Designing an antibody against an Actinomycetes sulfurtransferase

The target, an Actinomycetes sulfurtransferase (residues written without a prefix): RALRGADEVGAGNAVVLDARAAGRYSGEHVLPTDIRSGHIPGARSAPWSENLTPDGTFLPADQLRARYRGLGVEDGADTVVYCGSGVTACHDLLALEHAGITGAALYPGSWSAWSADPSRRVATGEEPG

The starting antibody Fv (heavy chain H: and light chain L:, each numbered sequentially): VH: EVQLVESGGGLVQPGGSLRLSCAASGLVTIEDEMRWVRQAPGKGLEWVSLILSKDFLSYADSVKGRFIISRHNSKNILYLQMNSLRAEDTAVYFCARINEETLSHVWGQGTAVTVSA VL: DIQLTQSPSFLSASVGDRVTITCRASQGIYTSLAWYQQKPGRAPKLLIYAASFLQSGVPSRFSGSGSGTVFTLTISSLQPEDFATYYCQQSQFLPLTFGQGTKLEIK

In silico complex, binder last:
Amino acid sequence: RALRGADEVGAGNAVVLDARAAGRYSGEHVLPTDIRSGHIPGARSAPWSENLTPDGTFLPADQLRARYRGLGVEDGADTVVYCGSGVTACHDLLALEHAGITGAALYPGSWSAWSADPSRRVATGEEPG
Amino acid sequence: EVQLVESGGGLVQPGGSLRLSCAASGLVTIEDEMRWVRQAPGKGLEWVSLILSKDFLSYADSVKGRFIISRHNSKNILYLQMNSLRAEDTAVYFCARINEETLSHVWGQGTAVTVSA
Amino acid sequence: DIQLTQSPSFLSASVGDRVTITCRASQGIYTSLAWYQQKPGRAPKLLIYAASFLQSGVPSRFSGSGSGTVFTLTISSLQPEDFATYYCQQSQFLPLTFGQGTKLEIK
Repeated sequence: RALRGADEVGAGNAVVLDARAAGRYSGEHVLPTDIRSGHIPGARSAPWSENLTPDGTFLPADQLRARYRGLGVEDGADTVVYCGSGVTACHDLLALEHAGITGAALYPGSWSAWSADPSRRVATGEEPG
Repeated sequence: EVQLVESGGGLVQPGGSLRLSCAASGLVTIEDEMRWVRQAPGKGLEWVSLILSKDFLSYADSVKGRFIISRHNSKNILYLQMNSLRAEDTAVYFCARINEETLSHVWGQGTAVTVSA
Repeated sequence: DIQLTQSPSFLSASVGDRVTITCRASQGIYTSLAWYQQKPGRAPKLLIYAASFLQSGVPSRFSGSGSGTVFTLTISSLQPEDFATYYCQQSQFLPLTFGQGTKLEIK
């Protein structure tokens, strides 16, 4: 899997997807570990659990593809996914591959590293910001 | 409050198979990560496997190709199918549930597996 | 694979002592490190998550710190019930890994 650092994510050149639950993205659901709540500015909310049928399998590939295109993901464009604090929660990378969209990268520091760095801005609410 | 109870452990010969079960009491969602961790007698903790979804799962190298993790969401049961068992698989096996969104960490009490001729 | 090395592997201390256990990762893992306590015959009990956050119900004498590659668990005033083995565990990269453990005995 390709990796990206905070500087690459912050540059604004990639489509950035937040795999966490929507309430974490907006800042309405605040955890004790959240020094700051919200999302990386410019990131789009793409909760990993929304890739699944009720039985826990991926949605059909065409539905996943439509979902990610609705979030601005394009074939051949640089796409970066992050989650809360680790690789184990980055289900969106596998869903992108299942949808036939290759080359997406992981930001392994994710929300925990971004939000802990006071030099990084955060956004709140449902808009990318 | 979720409680986890493992079962299915026992004595088995090398080359044999066992299926471990982990039954959850209380709400477990498809957003919950489930893990198996084992501990050989007198030894430290060793991660065995995890499952986040039917399409997101992983194994320790020592068990790849022999163990299969799965979960039955409607029954709140996690499974570990253990095939081609070896003496070094002898351990107490714990299941655990982790939810990053709630910061919940719940462990079962373990089930013992002994692989011996 | 991320190797976690704990030091010391064995520690003997008196009630009231300040005890520090170190966990060193072979690569940076940000703050994705947990500390567990395990007593003989028992399941592991989570003490610290995300390097420094105290799990609910855990006494405040336990604390964690660190980021990157070096992490510490501190017990500020050792109590008799703290006799146990302590493990660090990283969750940043697959495969998940545990440290080898630190056995703490009370003098």

All structures and binding outcomes here come from computer prediction, not from experiment.

Problem: In CDR-H3, H:E101 forms a salt bridge with the target's R24 and contacts A21 and H29, while H:L103 lies against L31 and P32. Framework residue L:Y49 meets T33. How does H:E101P/H:L103Q/L:Y49F compare with the start, our first reference?

Solution: It ranks lower. Proline cannot form the salt bridge, which passes to H:E100, and glutamine keeps only L31. L:F49 still meets T33, so the cost probably lies in CDR-H3.

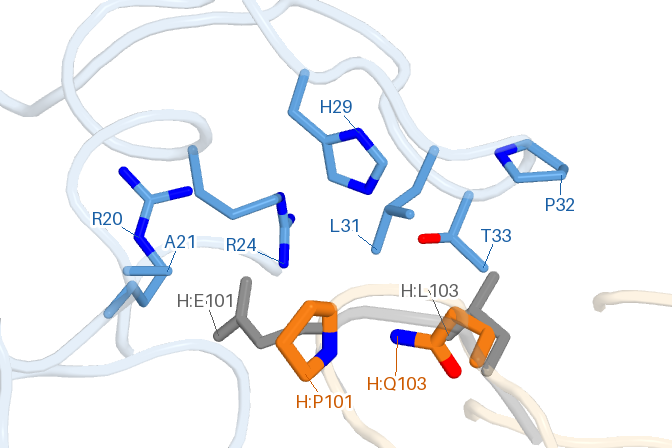
H:E101P and H:L103Q near R24, L31 and P32, with old side chains gray, new ones orange and target residues blue. Only one of the repeated predictions is pictured each time, with dashes for its possible hydrogen bonds; the text follows the consensus of the predictions, so the two can differ.

Problem: In CDR-H2, H:S53 touches L52 and hydrogen-bonds to H91. Neither H:L50 nor L:L94 has a steady contact. What does H:L50R/H:S53D/L:L94G do?

Solution: Predicted affinity is far lower, and no reliable pose emerges. A charge beside the target's greasy L52 is one possible cause.

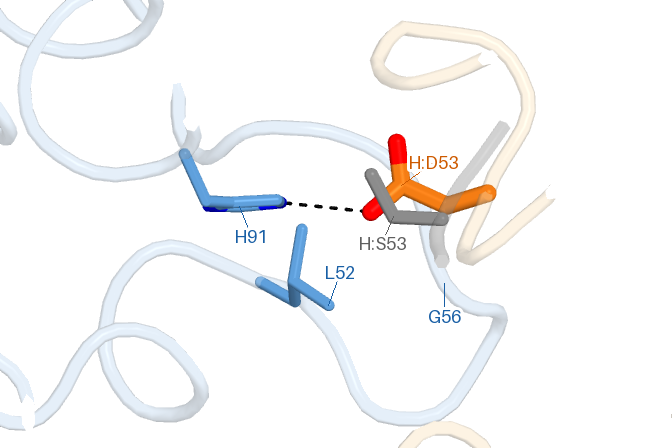
H:S53D beside L52, G56 and H91.

Problem: H:I30, in CDR-H1, shares L52 with H:S53, while L:L96 has no regular partner. What about H:I30Y/H:S53H/L:L96M?

Solution: This mutant scores far below the reference, with its placement uncertain. Two new rings may crowd the area around L52.

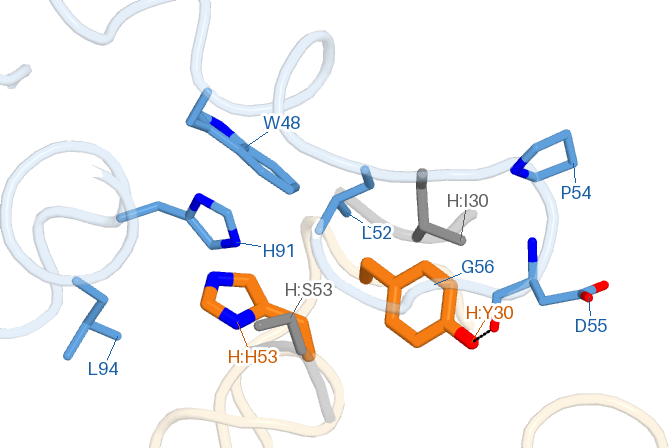
H:I30Y and H:S53H near W48, L52 and H91.

Problem: L:Y30, in CDR-L1, covers P108, G109 and A113, and L:Q92, in CDR-L3, hydrogen-bonds to the P108 backbone. H:I30 meets L52, and L:Y49 meets T33. How does H:I30S/L:Y30W/L:Y49S/L:Q92M fare?

Solution: The modelled interaction gets weaker. The serines give up L52 and T33, tryptophan misses A113, and methionine touches P108 without the hydrogen bond. These losses seem to outweigh new bonds to A21 and S112.

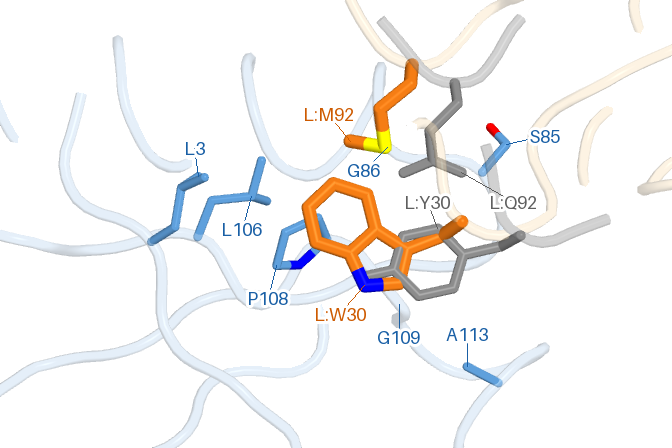
L:Y30W and L:Q92M around P108, G109 and A113.

Problem: H:F56 rests against the helix carrying C90, H91 and L94, and H:L103 against L31 and P32. H:E100 and L:S91 only graze the target. Where does H:F56D/H:E100G/H:L103M/L:S91F land?

Solution: It ranks much worse and finds no dependable pose. Putting a carboxylate on a largely hydrophobic patch makes H:F56D a suspect.

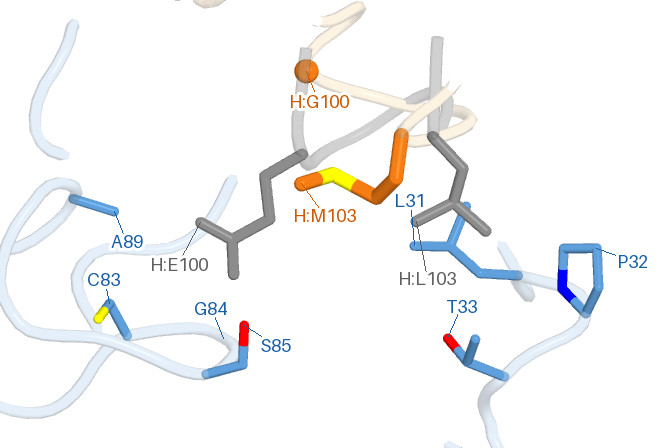
H:L103M and H:E100G, overlaid on the reference pose, near L31, P32 and G84.

Problem: H:I30 contacts L52, L:Y30 covers P108, G109 and A113, and L:Q92 bonds to the P108 backbone. What follows from H:I30L/L:Y30F/L:Q92N?

Solution: Predicted affinity is higher, and this becomes the reference. Leucine shifts toward G56, and asparagine only brushes the target. Phenylalanine keeps the tyrosine's contacts, suggesting the hydroxyl is dispensable. The contacts do not explain the gain.

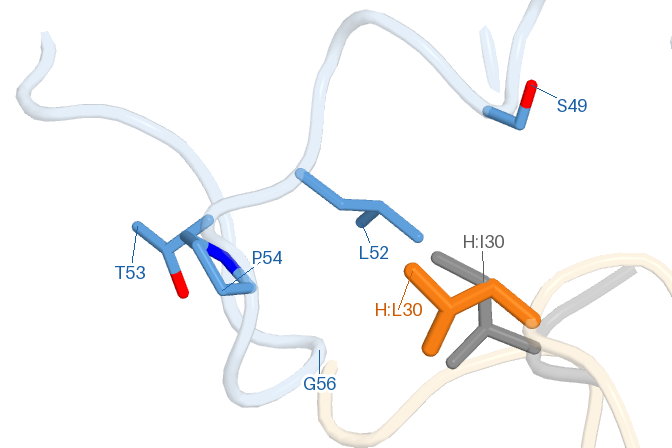
H:I30L near L52 and G56.

Problem: H:D55 lies against F58 and hydrogen-bonds to its backbone. H:L103 sits on L31 and P32, and L:F30 on the P108 patch. What happens with H:D55S/H:L103W/L:F30L?

Solution: The mutant ranks far lower, without a trustworthy pose. Serine may be too short, tryptophan too bulky, or leucine a poor substitute for a flat ring against proline.

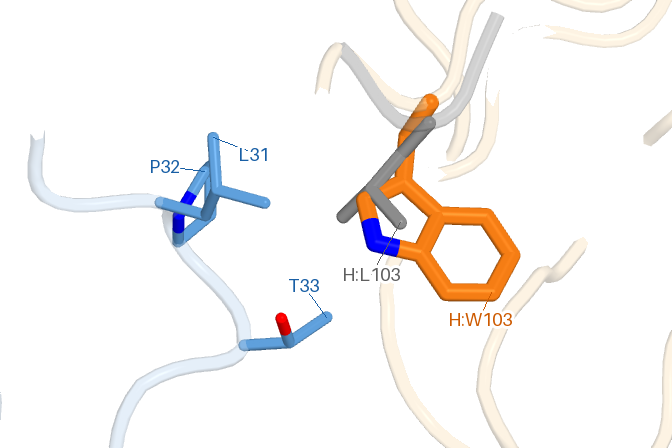
H:L103W beside L31, P32 and T33.

Problem: H:L52 nestles among W48, T88 and H91, next to H:S53 on H91 and H:D55 on F58. How does H:L52A/H:S53Y/H:D55R rank?

Solution: Far worse, and the binding geometry is unresolved. Shrinking a well-packed leucine, enlarging its neighbor and reversing a charge probably disrupts the fit of CDR-H2.

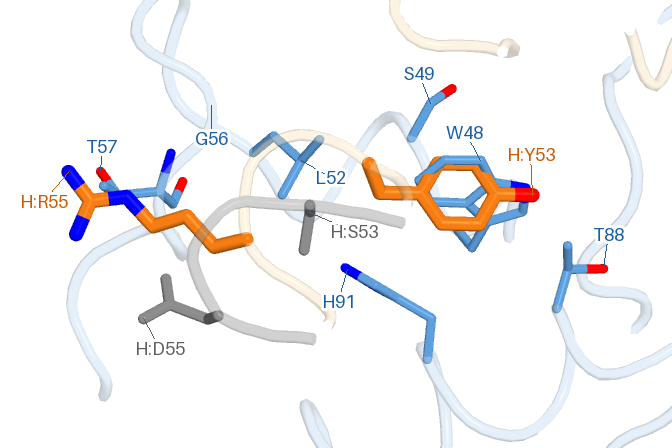
H:S53Y and H:D55R, overlaid on the reference pose, near L52, T57 and H91.

Problem: In the reference, H:E100 hydrogen-bonds to T88, which H:L52 also touches, and L:F30 covers P108. What is the effect of H:L52I/H:E100R/L:F30Q?

Solution: Predicted binding is much weaker, with no settled pose. Arginine cannot accept a hydrogen bond as glutamate does, though the altered leucine shape or lost ring could matter as much.

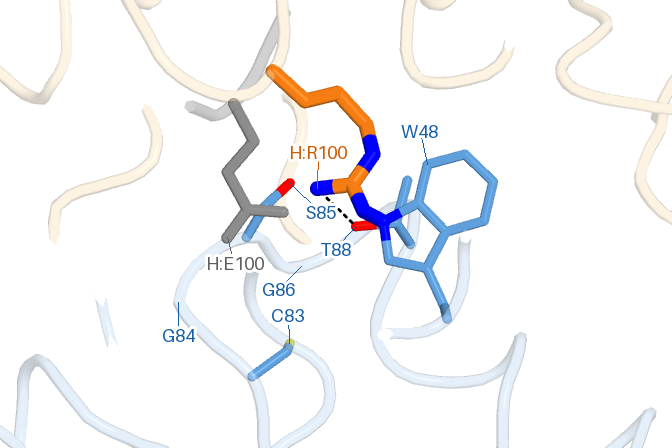
H:E100R near G84, S85 and T88.

Problem: H:L30 touches G56, H:S53 bonds to H91 and H:E100 to T88, while L:N92 skims S85, G86 and P108. What comes of H:L30W/H:S53N/H:E100S/L:N92W?

Solution: It scores far below the reference. Both tryptophans and the asparagine add contacts, including backbone hydrogen bonds. However, H:S100 and H:L52 both lose T88, and L:F93 leaves P108. The added bulk may displace more useful interactions.

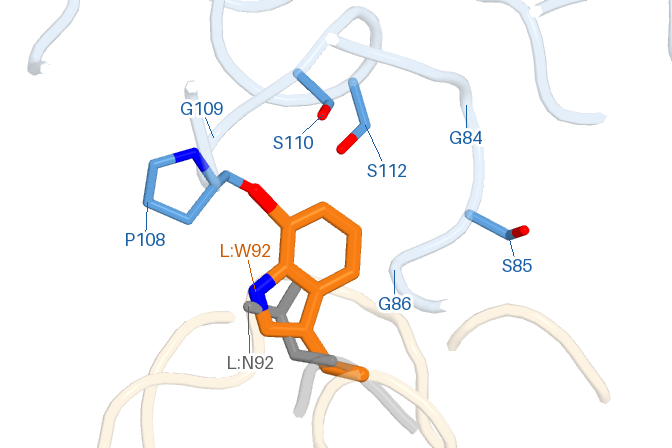
L:N92W among S85, G86, P108 and S110.

Problem: H:E31 lies against W48 and hydrogen-bonds to S49. H:S53 bonds to H91, and L:L96 makes no lasting contact. How does H:E31L/H:S53A/L:L96Y do?

Solution: The modelled interaction gets stronger, and all three replacements join the reference. Leucine keeps W48 and S49, alanine touches W48 and L52, and tyrosine reaches V87. Nonpolar contact plausibly more than repays the lost hydrogen bonds, although no replacement can be credited alone.

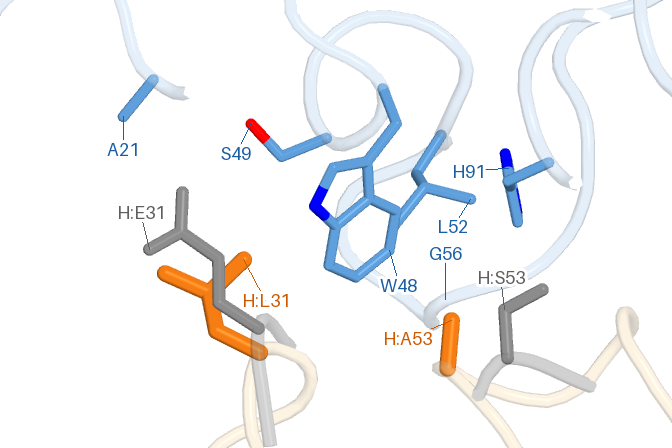
H:S53A and H:E31L near W48, S49, L52 and H91.

Problem: H:A53 sits against W48 and L52, and L:N92 now bonds to the P108 backbone. H:E33 is just within reach of V87, as L:A50 is of T33. What about H:E33K/H:A53D/L:A50L/L:N92Y?

Solution: It ranks much lower and cannot be placed reliably. As with the earlier aspartate at H:53, charge may suit this nonpolar spot poorly.

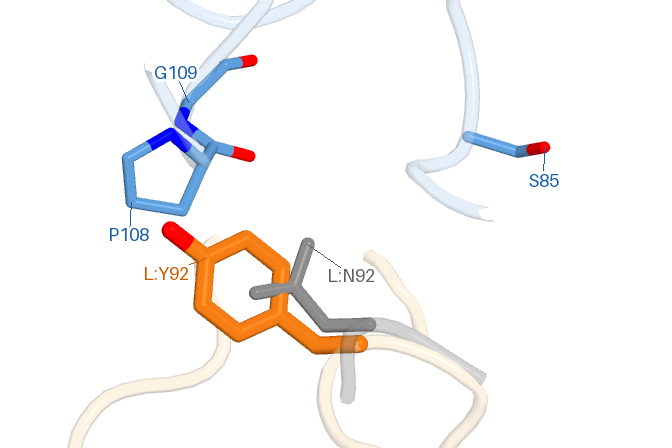
L:N92Y, overlaid on the reference pose, near S85, P108 and G109.

Problem: H:L30 touches G56, H:D55 contacts T57 and the F58 backbone, and L:S32 grazes S85. What does H:L30R/H:D55P/L:S32G bring?

Solution: Predicted affinity falls sharply, and the pose is in doubt. Proline removes the carboxylate and may also distort CDR-H2.

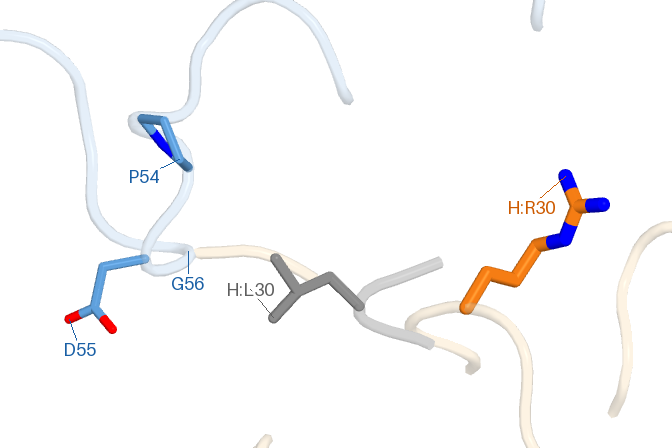
H:L30R, overlaid on the reference pose, near P54, D55 and G56.

Problem: H:F56 meets C90 and H91, L:F53 in CDR-L2 meets P32 and T33, and L:N92 bonds to P108. How does H:F56I/L:F53Y/L:N92S compare?

Solution: The mutant ranks far worse. Isoleucine keeps only H91, tyrosine only T33, and serine loses its hold. Neighboring CDR-H2 contacts also disappear, hinting that the H:F56 ring helps seat the loop.

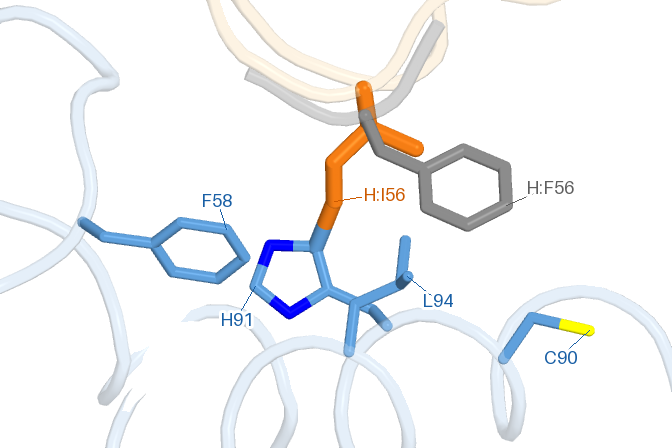
H:F56I beside F58, C90, H91 and L94.

Problem: H:V28, H:S58, H:I98 and L:I29 all lack steady target contacts. What does H:V28L/H:S58A/H:I98D/L:I29V do?

Solution: It scores above the reference and replaces it. The new residues also stay off the target, but H:E100 gains hydrogen bonds to T88 and the G84 backbone, and H:L30 reaches L52. H:A53 loses W48, and H:K54 its bond to the D55 backbone. The benefit is presumably indirect, through loop positioning.

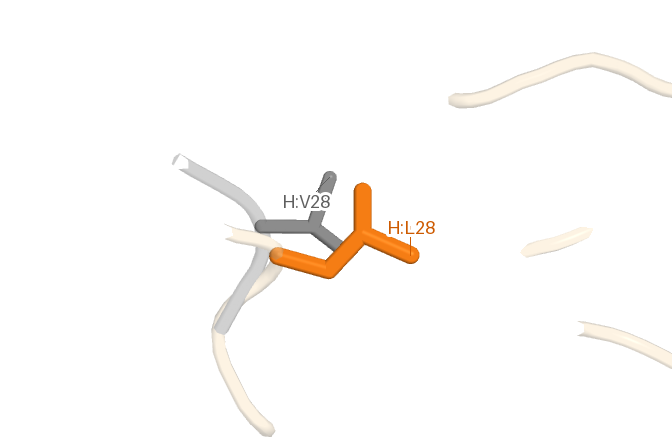
H:V28L, with no target residue close enough to draw.

Problem: In CDR-L3, L:L94 and L:Y96 both press against V87, while L:S91 lightly brushes S85 to V87. What happens with L:S91A/L:L94Y/L:Y96P?

Solution: The modelled interaction gets much weaker. Neither L:Y94 nor L:P96 holds V87, and the heavy chain loses contacts too, including the salt bridge from H:K54 to D55. The grip on V87 may steady both chains.

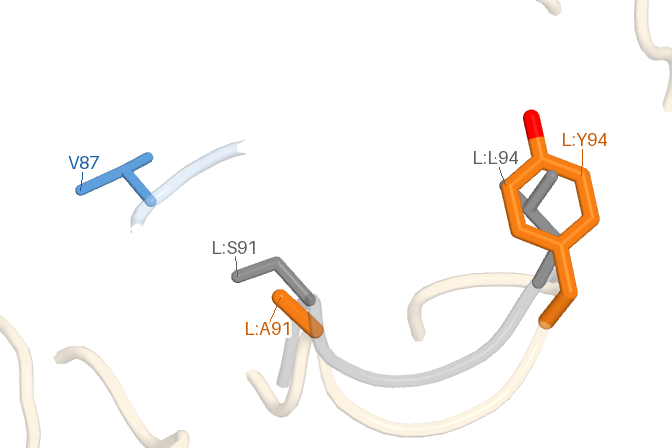
L:S91A and L:L94Y near V87, with the reference overlaid on the mutant's pose.

Problem: H:L30 spans L52 and G56, L:F93 lies on P108, and L:Y96 on V87. Where does H:L30I/L:F93I/L:Y96N rank?

Solution: Far lower. H:I30 keeps only L52, L:I93 leaves P108, L:N96 hardly reaches V87, and H:L31 loses S49. The smaller CDR-L3 side chains probably cannot span the gaps that the rings filled.

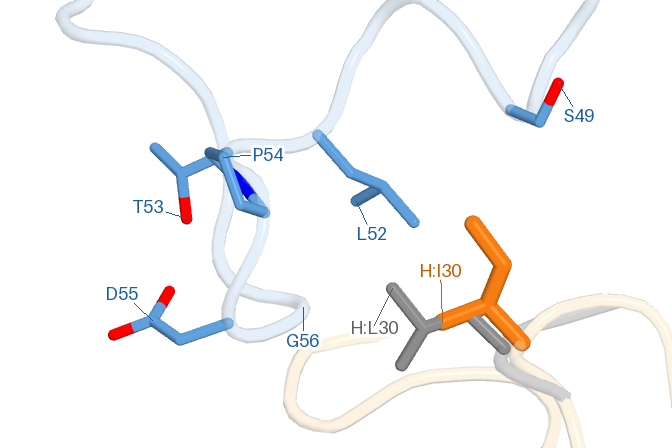
H:L30I near L52 and G56.

The best design combines H:I30L/L:Y30F/L:Q92N, H:E31L/H:S53A/L:L96Y and H:V28L/H:S58A/H:I98D/L:I29V. It ranks far above the start, with a confidently predicted interface: VH: EVQLVESGGGLVQPGGSLRLSCAASGLLTLLDEMRWVRQAPGKGLEWVSLILAKDFLAYADSVKGRFIISRHNSKNILYLQMNSLRAEDTAVYFCARDNEETLSHVWGQGTAVTVSA VL: DIQLTQSPSFLSASVGDRVTITCRASQGVFTSLAWYQQKPGRAPKLLIYAASFLQSGVPSRFSGSGSGTVFTLTISSLQPEDFATYYCQQSNFLPYTFGQGTKLEIK

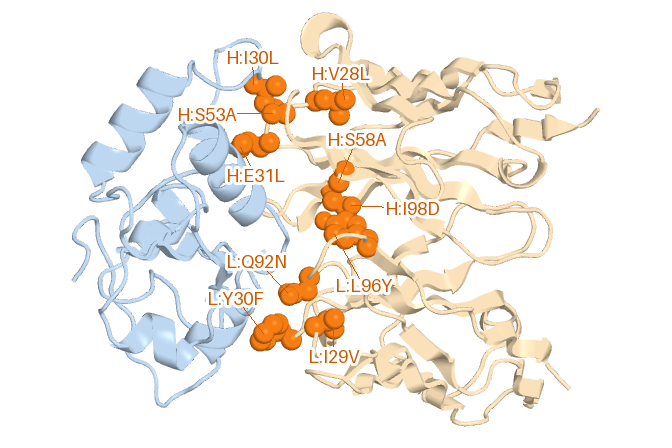
The final complex, with the target pale blue, the binder pale orange and side chains that differ from the start as orange spheres.

Since replacements always come in groups, the preferences at single positions are inferences. The predictions favor nonpolar coverage of the target's W48, L52 and H91 region, with leucines at H:30, H:31 and H:52, a small alanine at H:53 and phenylalanine at H:56. Elsewhere they favor L:F30 and L:F93 against P108, L:L94 and L:Y96 against V87, H:L103 against L31 and P32, and aromatics at L:49 and L:53 against T33.

The favored charges have specific partners: H:K54 with D55, H:D55 with the F58 backbone, H:E100 with G84 and T88, and H:E101 with R24. The predictions argue against larger or charged residues at H:53, removing those carboxylates, and trading the contacting rings for smaller side chains.